Student: What is the target, and where does the binder sit on it?

Tutor: It is an endonuclease domain-containing protein from an uncultured Selenomonas species, possibly just one domain of it. The site is a patch of helices and loops mixing aromatic and charged side chains. Every structure and binding effect here is predicted, and none is measured.

Student: The target sequence is: MRHFRATPYAKARSKELRRDMTASERHLWYDYLSKHTPRFHRQRPIGPYVADFFCPDATLIIELDGDVHGGEAQIQHDDQRTHYLENYGFRIIRFRSKDIFKNFEGICAEIENAIGDPTIKGKRY

The starting design, a 75-residue minibinder, is: MTDKEYRIRNAYFDLAFKAIDAGDAEAAKKYIKKSKMKQAALLARNRLRYKKKKGGLSEESIERIEKVLEEVEAQ

Computed backbone of the complex, before any changes:
């Protein structure tokens, strides 16, 4: 699979997001993903989007959602993003930010499951 | 926890990876403990699996590291 060229907008946004990570993003990154083998990247621009965390070897994107899933516009944007990325072979799984602190061990286990099972995609935990 | 505290822990864990890559079970144990890394055993097993695939470690070294990781998991 060839890597997509990131748009200038996504590159600029990626730089901003890496500078201002949330507490949940910092916890997941520093306590687990930053030392993962195979490797993860944080705030990786992919096409017009910025993936919260991305493992190239597993083609796996991990997204941390806020605890409030907004109205219809937010749902449509998430679906559009998922369709775009899955059409190009990426797999996306999503976790709630509050669960990063409440169930860290369980979240890490689900990520390991997704890495080992390429059929896992589009799942919200 | 502050970014500085996270970076210090991660730096110790980098030393743990260097020890695993070198087959040095005693150093690996020492640096895993100093790192206070939350998923230390999981991360170290992933690293050892990768290193086993590439080769270059004796079976004795692999076995000693696996025993260290079992001890870490038991805590």
């Amino acid at each position: 699979m060839r890597h997509f060229r990131a748009t200038p907008y996504a590159k600029a946004r990626s730089k901003e997001l890496r500078r201002d990570m949330t507490a949940s993003e910092r916890h997941l990154w520093y306590d687990y993903l930053s030392k993962h083998t195979p490797r993860f990247h944080r705030q990786r621009p992919i096409g017009p989007y910025v993936a919260d965390f991305f493992c190239p070897d597993a083609t796996l994107i991990i997204e941390l959602d806020g605890d409030v899933h907004g109205g219809e516009a937010q749902i449509q944007h998430d679906d559009q993003r998922t369709h775009y990325l899955e059409n190009y072979g990426f797999r996306i799984i999503r976790f709630r930010s509050k669960d990063i602190f409440k169930n860290f061990e369980g979240i890490c286990a689900e990520i390991e499951n997704a890495i080992g099972d390429p059929t896992i995609k589009g799942k919200r935990y | 926890m502050t970014d500085k505290e996270y970076r210090i822990r991660n730096a110790y864990f980098d030393l743990a990876f260097k020890a695993i890559d070198a087959g040095d079970a005693e150093a690996a144990k020492k640096y895993i403990k100093k790192s206070k890394m939350k998923q230390a055993a999981l991360l170290a097993r992933n690293r050892l699996r990768y290193k086993k695939k590439k080769g270059g470690l004796s079976e004795e070294s692999i076995e000693r590291i696996e025993k260290v990781l079992e001890e870490v998991e038991a805590q």

How do they meet?

Tutor: The binder's first helix runs along the target's Arg26, Tyr30, Asp31, Ser34 and Lys35. A binder loop reaches Asp31, Tyr32, Phe104 and Cys108, and the third helix lies against Tyr32, Lys35, His36, Thr37 and Glu112. Each trial mutates the working design, the best so far, and is compared with it.

Student: How does Q39E alter the way the binder recognises the target?

Tutor: Predicted recognition worsens sharply. The binder's loop residue Gln39 rests against the target's Tyr32 and Cys108, and with glutamate the binder cannot be placed reliably. The shape is similar, so the likely cost is a negative charge in a partly nonpolar spot near acidic target residues.

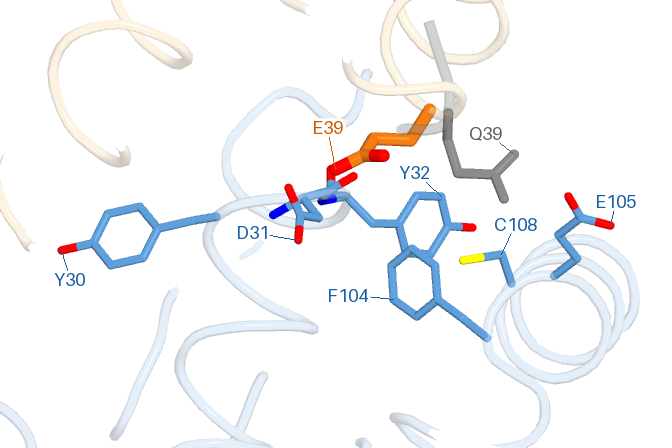
Q39E overlaid on the earlier pose near the target's Tyr32 and Cys108, with the old side chain gray, the new one orange and target residues blue. Throughout, dashed lines are the polar contacts of just the one model drawn; the text goes by what most predictions agree on, which may be fewer bonds.

Student: Does K38Y improve or worsen binding?

Tutor: It greatly worsens predicted binding. Lys38, in the same binder loop, lies against the target's Asp31 and Phe104. Tyrosine finds no lasting partner, and the binder sits differently. A rigid, neutral ring may be a poor substitute for a flexible, positive chain here.

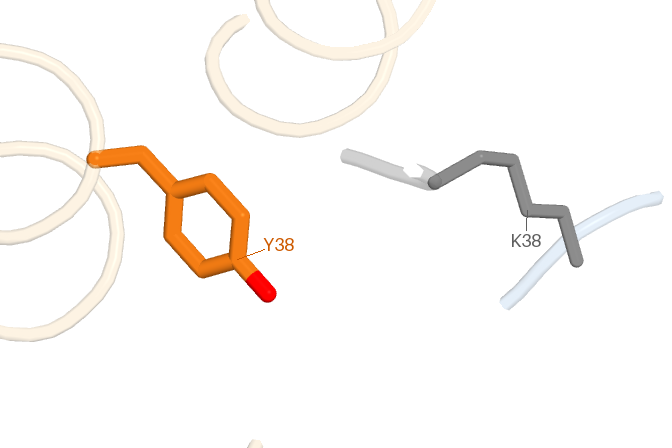
K38Y with the old binder overlaid on the new pose and no target residue near enough to draw.

Student: True or false: relative to the working design, D3E+R64K would favor binding.

Tutor: True, by prediction, and this becomes the working design. In the binder's first helix, Asp3 has a salt bridge to the target's Arg26, whereas Glu3 holds no steady contact in this model. Position 64, in the fourth helix, has none before or after. Elsewhere, the binder's Arg9 gains a salt bridge to the target's Asp31. These contacts don't clearly explain the gain or assign it to either mutation.

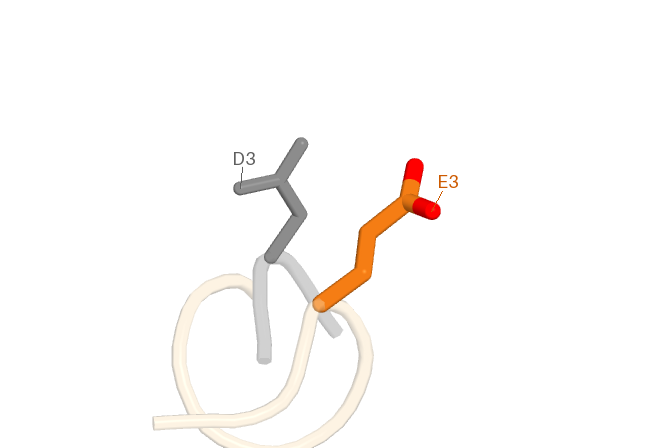
D3E with the old binder overlaid on the new pose and no target residue near enough to draw.

Student: Predict the effect of R9Q+L42Y on complex formation.

Tutor: It is predicted to be strongly disfavored. The binder's Gln9 trades that salt bridge to Asp31 for a hydrogen bond. In its third helix, Tyr42 keeps leucine's packing against the target's Tyr32 and Glu112 and adds a hydrogen bond to Glu112. The lost charge or the bulkier ring could be responsible, but we cannot separate them.

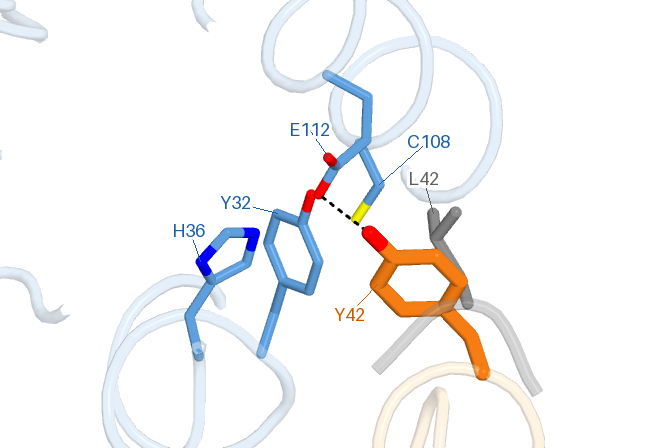
L42Y beside the target's Tyr32, His36, Cys108 and Glu112.

Student: Is Y6P+N46H favorable or unfavorable for binding?

Tutor: Very unfavorable in the prediction, which yields no dependable pose. The binder's Tyr6 leans on the target's Tyr30, while Asn46, in the third helix, hydrogen-bonds to the target's His36 and Glu112 and touches Thr37. Proline removes an aromatic contact and tends to disrupt helices, making it a plausible culprit, though histidine may contribute.

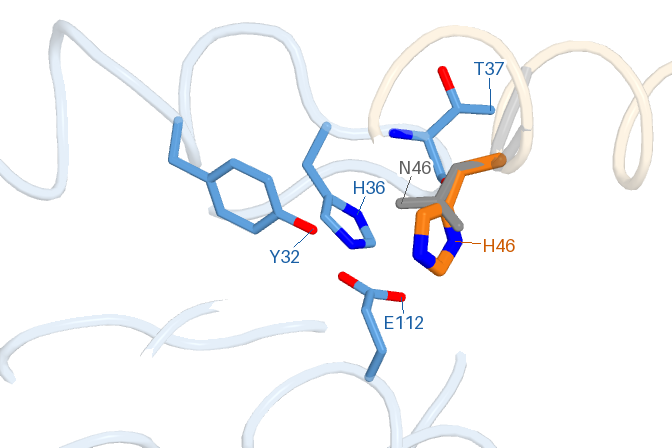
N46H overlaid on the earlier pose near the target's His36, Thr37 and Glu112.

Student: How does N46L alter recognition?

Tutor: Predicted recognition improves, and the mutation joins the working design. The binder's Leu46 gives up asparagine's hydrogen bonds and packs against the target's His36. Meanwhile, binder Lys38 gains contact with Phe104, and Arg9 loses its bridge to Asp31. Leucine favors helices and is easier to strip of water, which may outweigh the lost bonds.

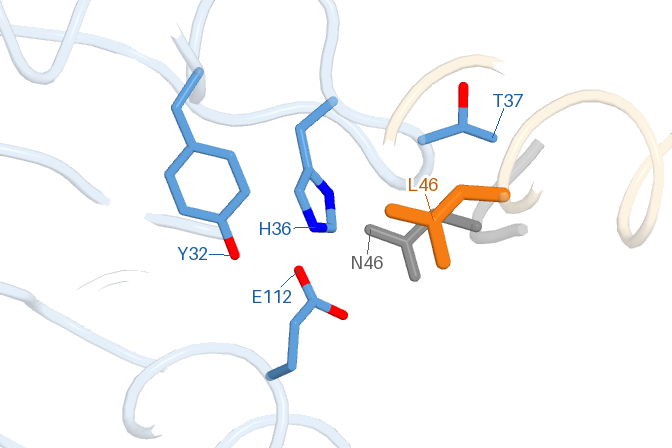
N46L beside the target's Tyr32, His36, Thr37 and Glu112.

Student: Can you tell me whether R47L improves or worsens binding?

Tutor: It worsens predicted binding severely, leaving the pose uncertain. Arg47, in the binder's third helix, only grazes the target's Thr37, so its contacts don't explain the loss. Its charge or length may matter indirectly.

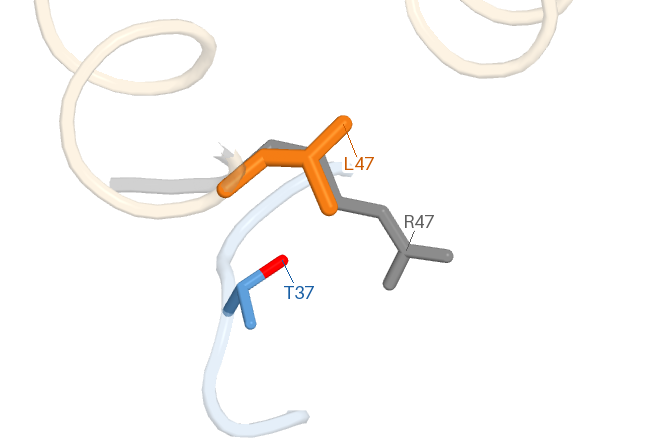
R47L overlaid on the earlier pose near the target's Thr37.

Student: True or false: E3D+R7Y would favor binding.

Tutor: False; it is predicted to disfavor binding. In the current working design, the binder's Glu3 and Arg7 both hydrogen-bond to the target's Tyr30, and Glu3 also packs against it. The shorter Asp3 pairs with the target's Arg26 instead. Tyr7 removes a positive charge near the target's Arg42 but makes no stable contact. Losing the hold on Tyr30 may cost more than the salt bridge returns, even with binder Leu46 now touching Thr37.

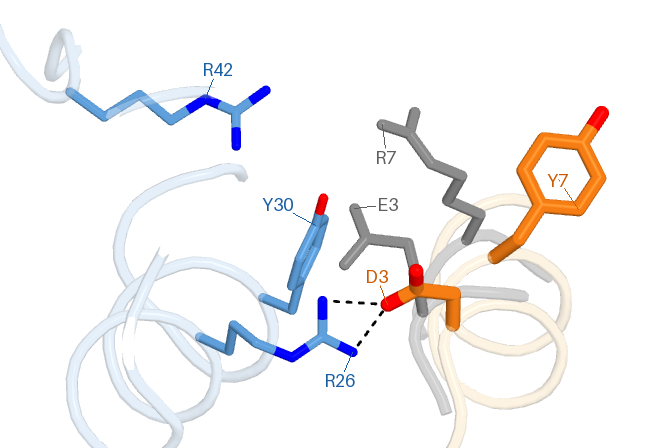
E3D+R7Y with the target's Arg26, Tyr30 and Arg42.

Student: What does E3L do to complex formation?

Tutor: Complex formation is predicted to be heavily disfavored, with no trustworthy placement of the binder. Leucine cannot reproduce the hydrogen bond from binder Glu3 to the target's Tyr30, and it removes a negative charge near Arg26. Packing alone seems insufficient here.

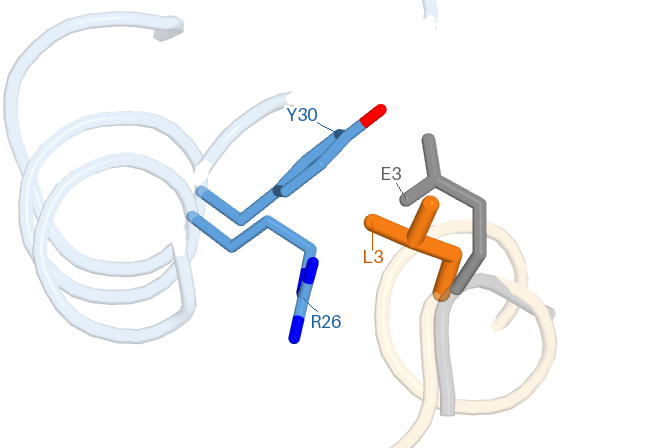
E3L overlaid on the earlier pose near the target's Arg26 and Tyr30.

Student: State whether R7A+Q39Y is favorable or unfavorable.

Tutor: Strongly unfavorable, as modelled. The binder's Ala7 loses arginine's bond to Tyr30, and Tyr39 lies against the target's Phe104 and Glu105 instead of Tyr32 and Cys108. Binder Glu3 lets go of Tyr30 and Tyr6 of Arg26, while Leu46 and Arg47 pick up Glu112 and Thr37. The first helix appears to loosen, but neither mutation can be blamed alone.

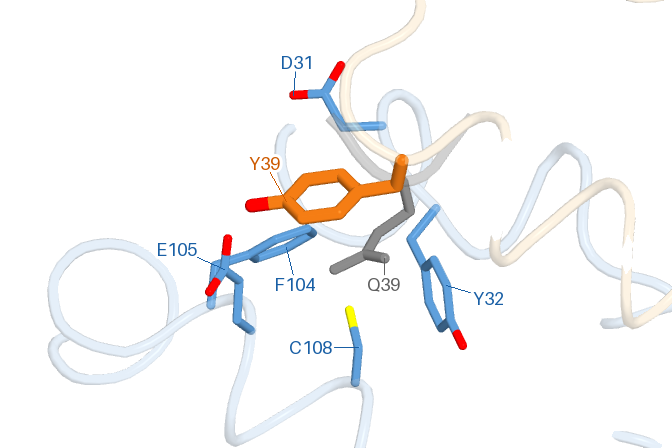
Q39Y among the target's Tyr32, Phe104, Glu105 and Cys108.

Student: How does F17H change recognition?

Tutor: Recognition is predicted to improve, so His17 enters the working design. Phe17, in the binder's first helix, packs against the target's Lys35. Histidine keeps that contact and adds a hydrogen bond to the lysine's backbone, while binder Arg47 settles against Thr37. A ring that can both pack and bond probably suits this spot.

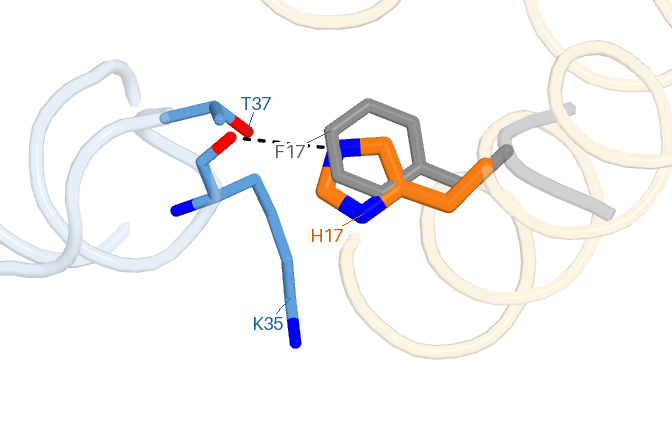
F17H beside the target's Lys35 and Thr37.

Student: Does L43E improve or worsen binding?

Tutor: It worsens predicted binding drastically, and no convincing pose emerges. Leu43, in the binder's third helix, nestles among the target's Tyr32, Lys35 and His36. Despite the nearby lysine, glutamate probably pays too much to bury its charge where leucine supplies nonpolar packing.

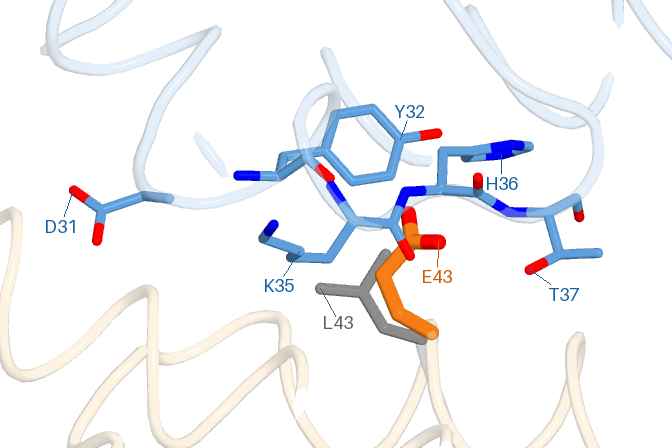
L43E overlaid on the earlier pose among the target's Tyr32, Lys35 and His36.

Student: True or false: F13W would favor binding.

Tutor: False; predicted binding falls steeply. Trp13, in the binder's first helix, touches the target's Lys35 just as phenylalanine does. However, binder Glu3 loses Tyr30, Arg7 moves away from the target's Arg42, and Arg9 and Lys38 engage Asp31. The larger ring may nudge the helix out of position.

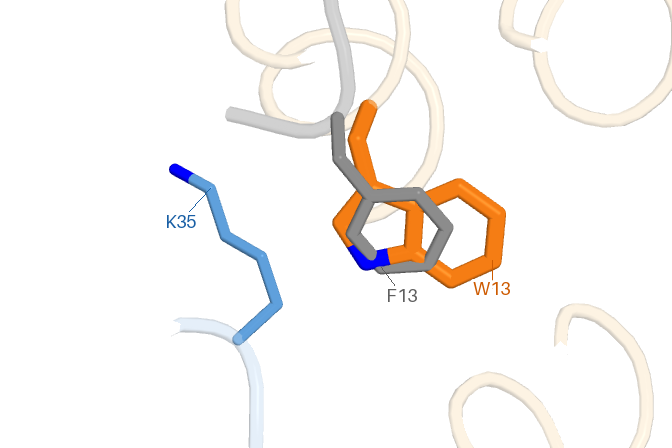
F13W beside the target's Lys35.

Student: Predict the outcome of N10H for complex formation.

Tutor: It is predicted to be strongly disfavored, and the pose becomes unreliable. Asn10, in the binder's first helix, hydrogen-bonds to the target's Tyr30 backbone and to Ser34, and rests against Lys35. Histidine is also polar, but its ring probably cannot match the small amide's geometry.

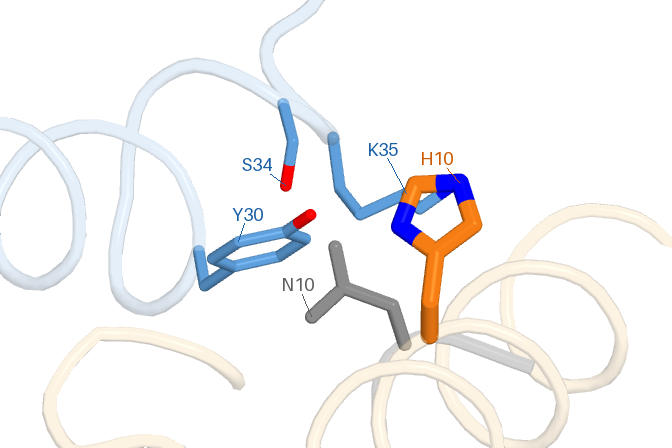
N10H overlaid on the earlier pose near the target's Tyr30, Ser34 and Lys35.

Student: Is N10Y+L43E favorable or unfavorable?

Tutor: Highly unfavorable by prediction, again without a credible pose. The binder loses both the amide that bonds to Tyr30 and Ser34 and the leucine among Tyr32, Lys35 and His36. L43E is very damaging by itself, so this says little about tyrosine alone.

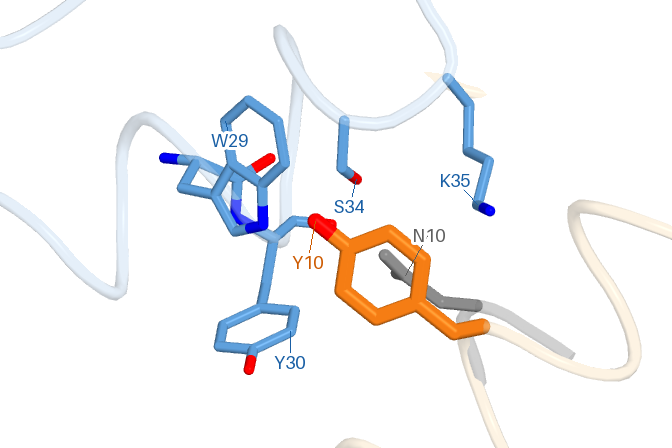
N10Y overlaid on the earlier pose near the target's Trp29, Tyr30, Ser34 and Lys35.

Student: How does K38R alter recognition?

Tutor: Predicted recognition is essentially unchanged, so the working design keeps lysine. The binder's Lys38 now lies against the target's His27 and Phe104. Arginine retains Phe104 and exchanges His27 for a salt bridge to Glu105. Unlike tyrosine, either long, positive side chain seems to fit.

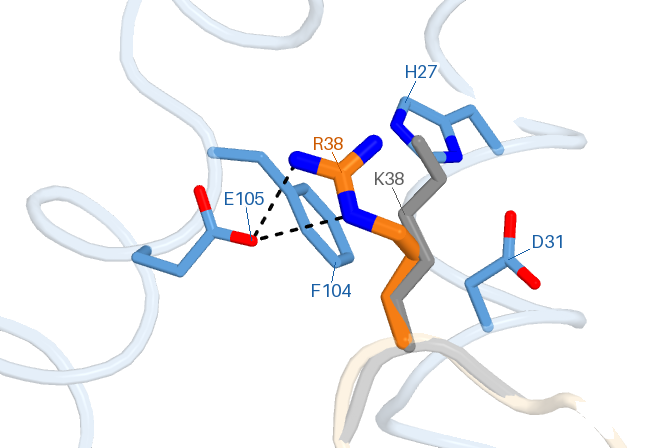
K38R beside the target's His27, Asp31, Phe104 and Glu105.

Student: Which design is best overall?

Tutor: The one carrying D3E+F17H+N46L+R64K. It is predicted to bind far better than the start, with a confidently modelled interface.

Its sequence is: MTEKEYRIRNAYFDLAHKAIDAGDAEAAKKYIKKSKMKQAALLARLRLRYKKKKGGLSEESIEKIEKVLEEVEAQ

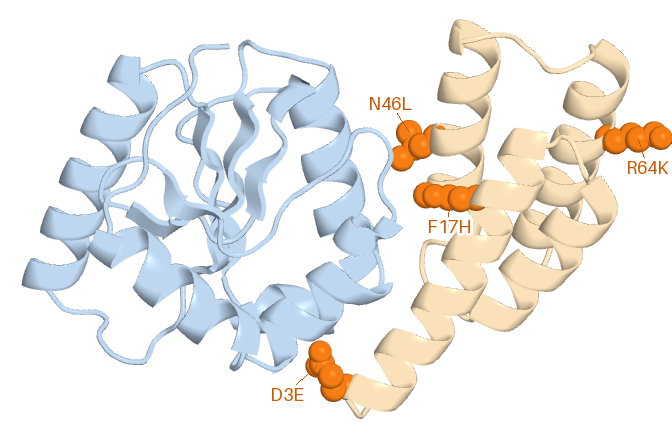
The final complex, with the target pale blue, the binder pale orange and side chains that differ from the start as orange spheres.

Student: What does this target want from a binder?

Tutor: The predictions favor a first helix that holds the target's Tyr30 with Glu3, Tyr6 and Arg7, and places Asn10's small amide by the Tyr30 backbone and Ser34. Around the target's Lys35, they favor binder Phe13 for packing, Asp14 for a salt bridge and His17 for a backbone hydrogen bond, although Asp14 is never varied.

In the binder's loop, they favor lysine or arginine at 38, by the target's Phe104, and neutral Gln39 against Tyr32 and Cys108. In its third helix, they favor leucines at 42, 43 and 46 over the target's Tyr32 and His36, with Arg47 beside Thr37.

They argue against glutamate at binder positions 39 and 43, leucine at 3 and 47, and bulkier rings at 10, 13 and 38. An added salt bridge or hydrogen bond does not guarantee better predicted binding, so judge it by what the rest of the interface gives up.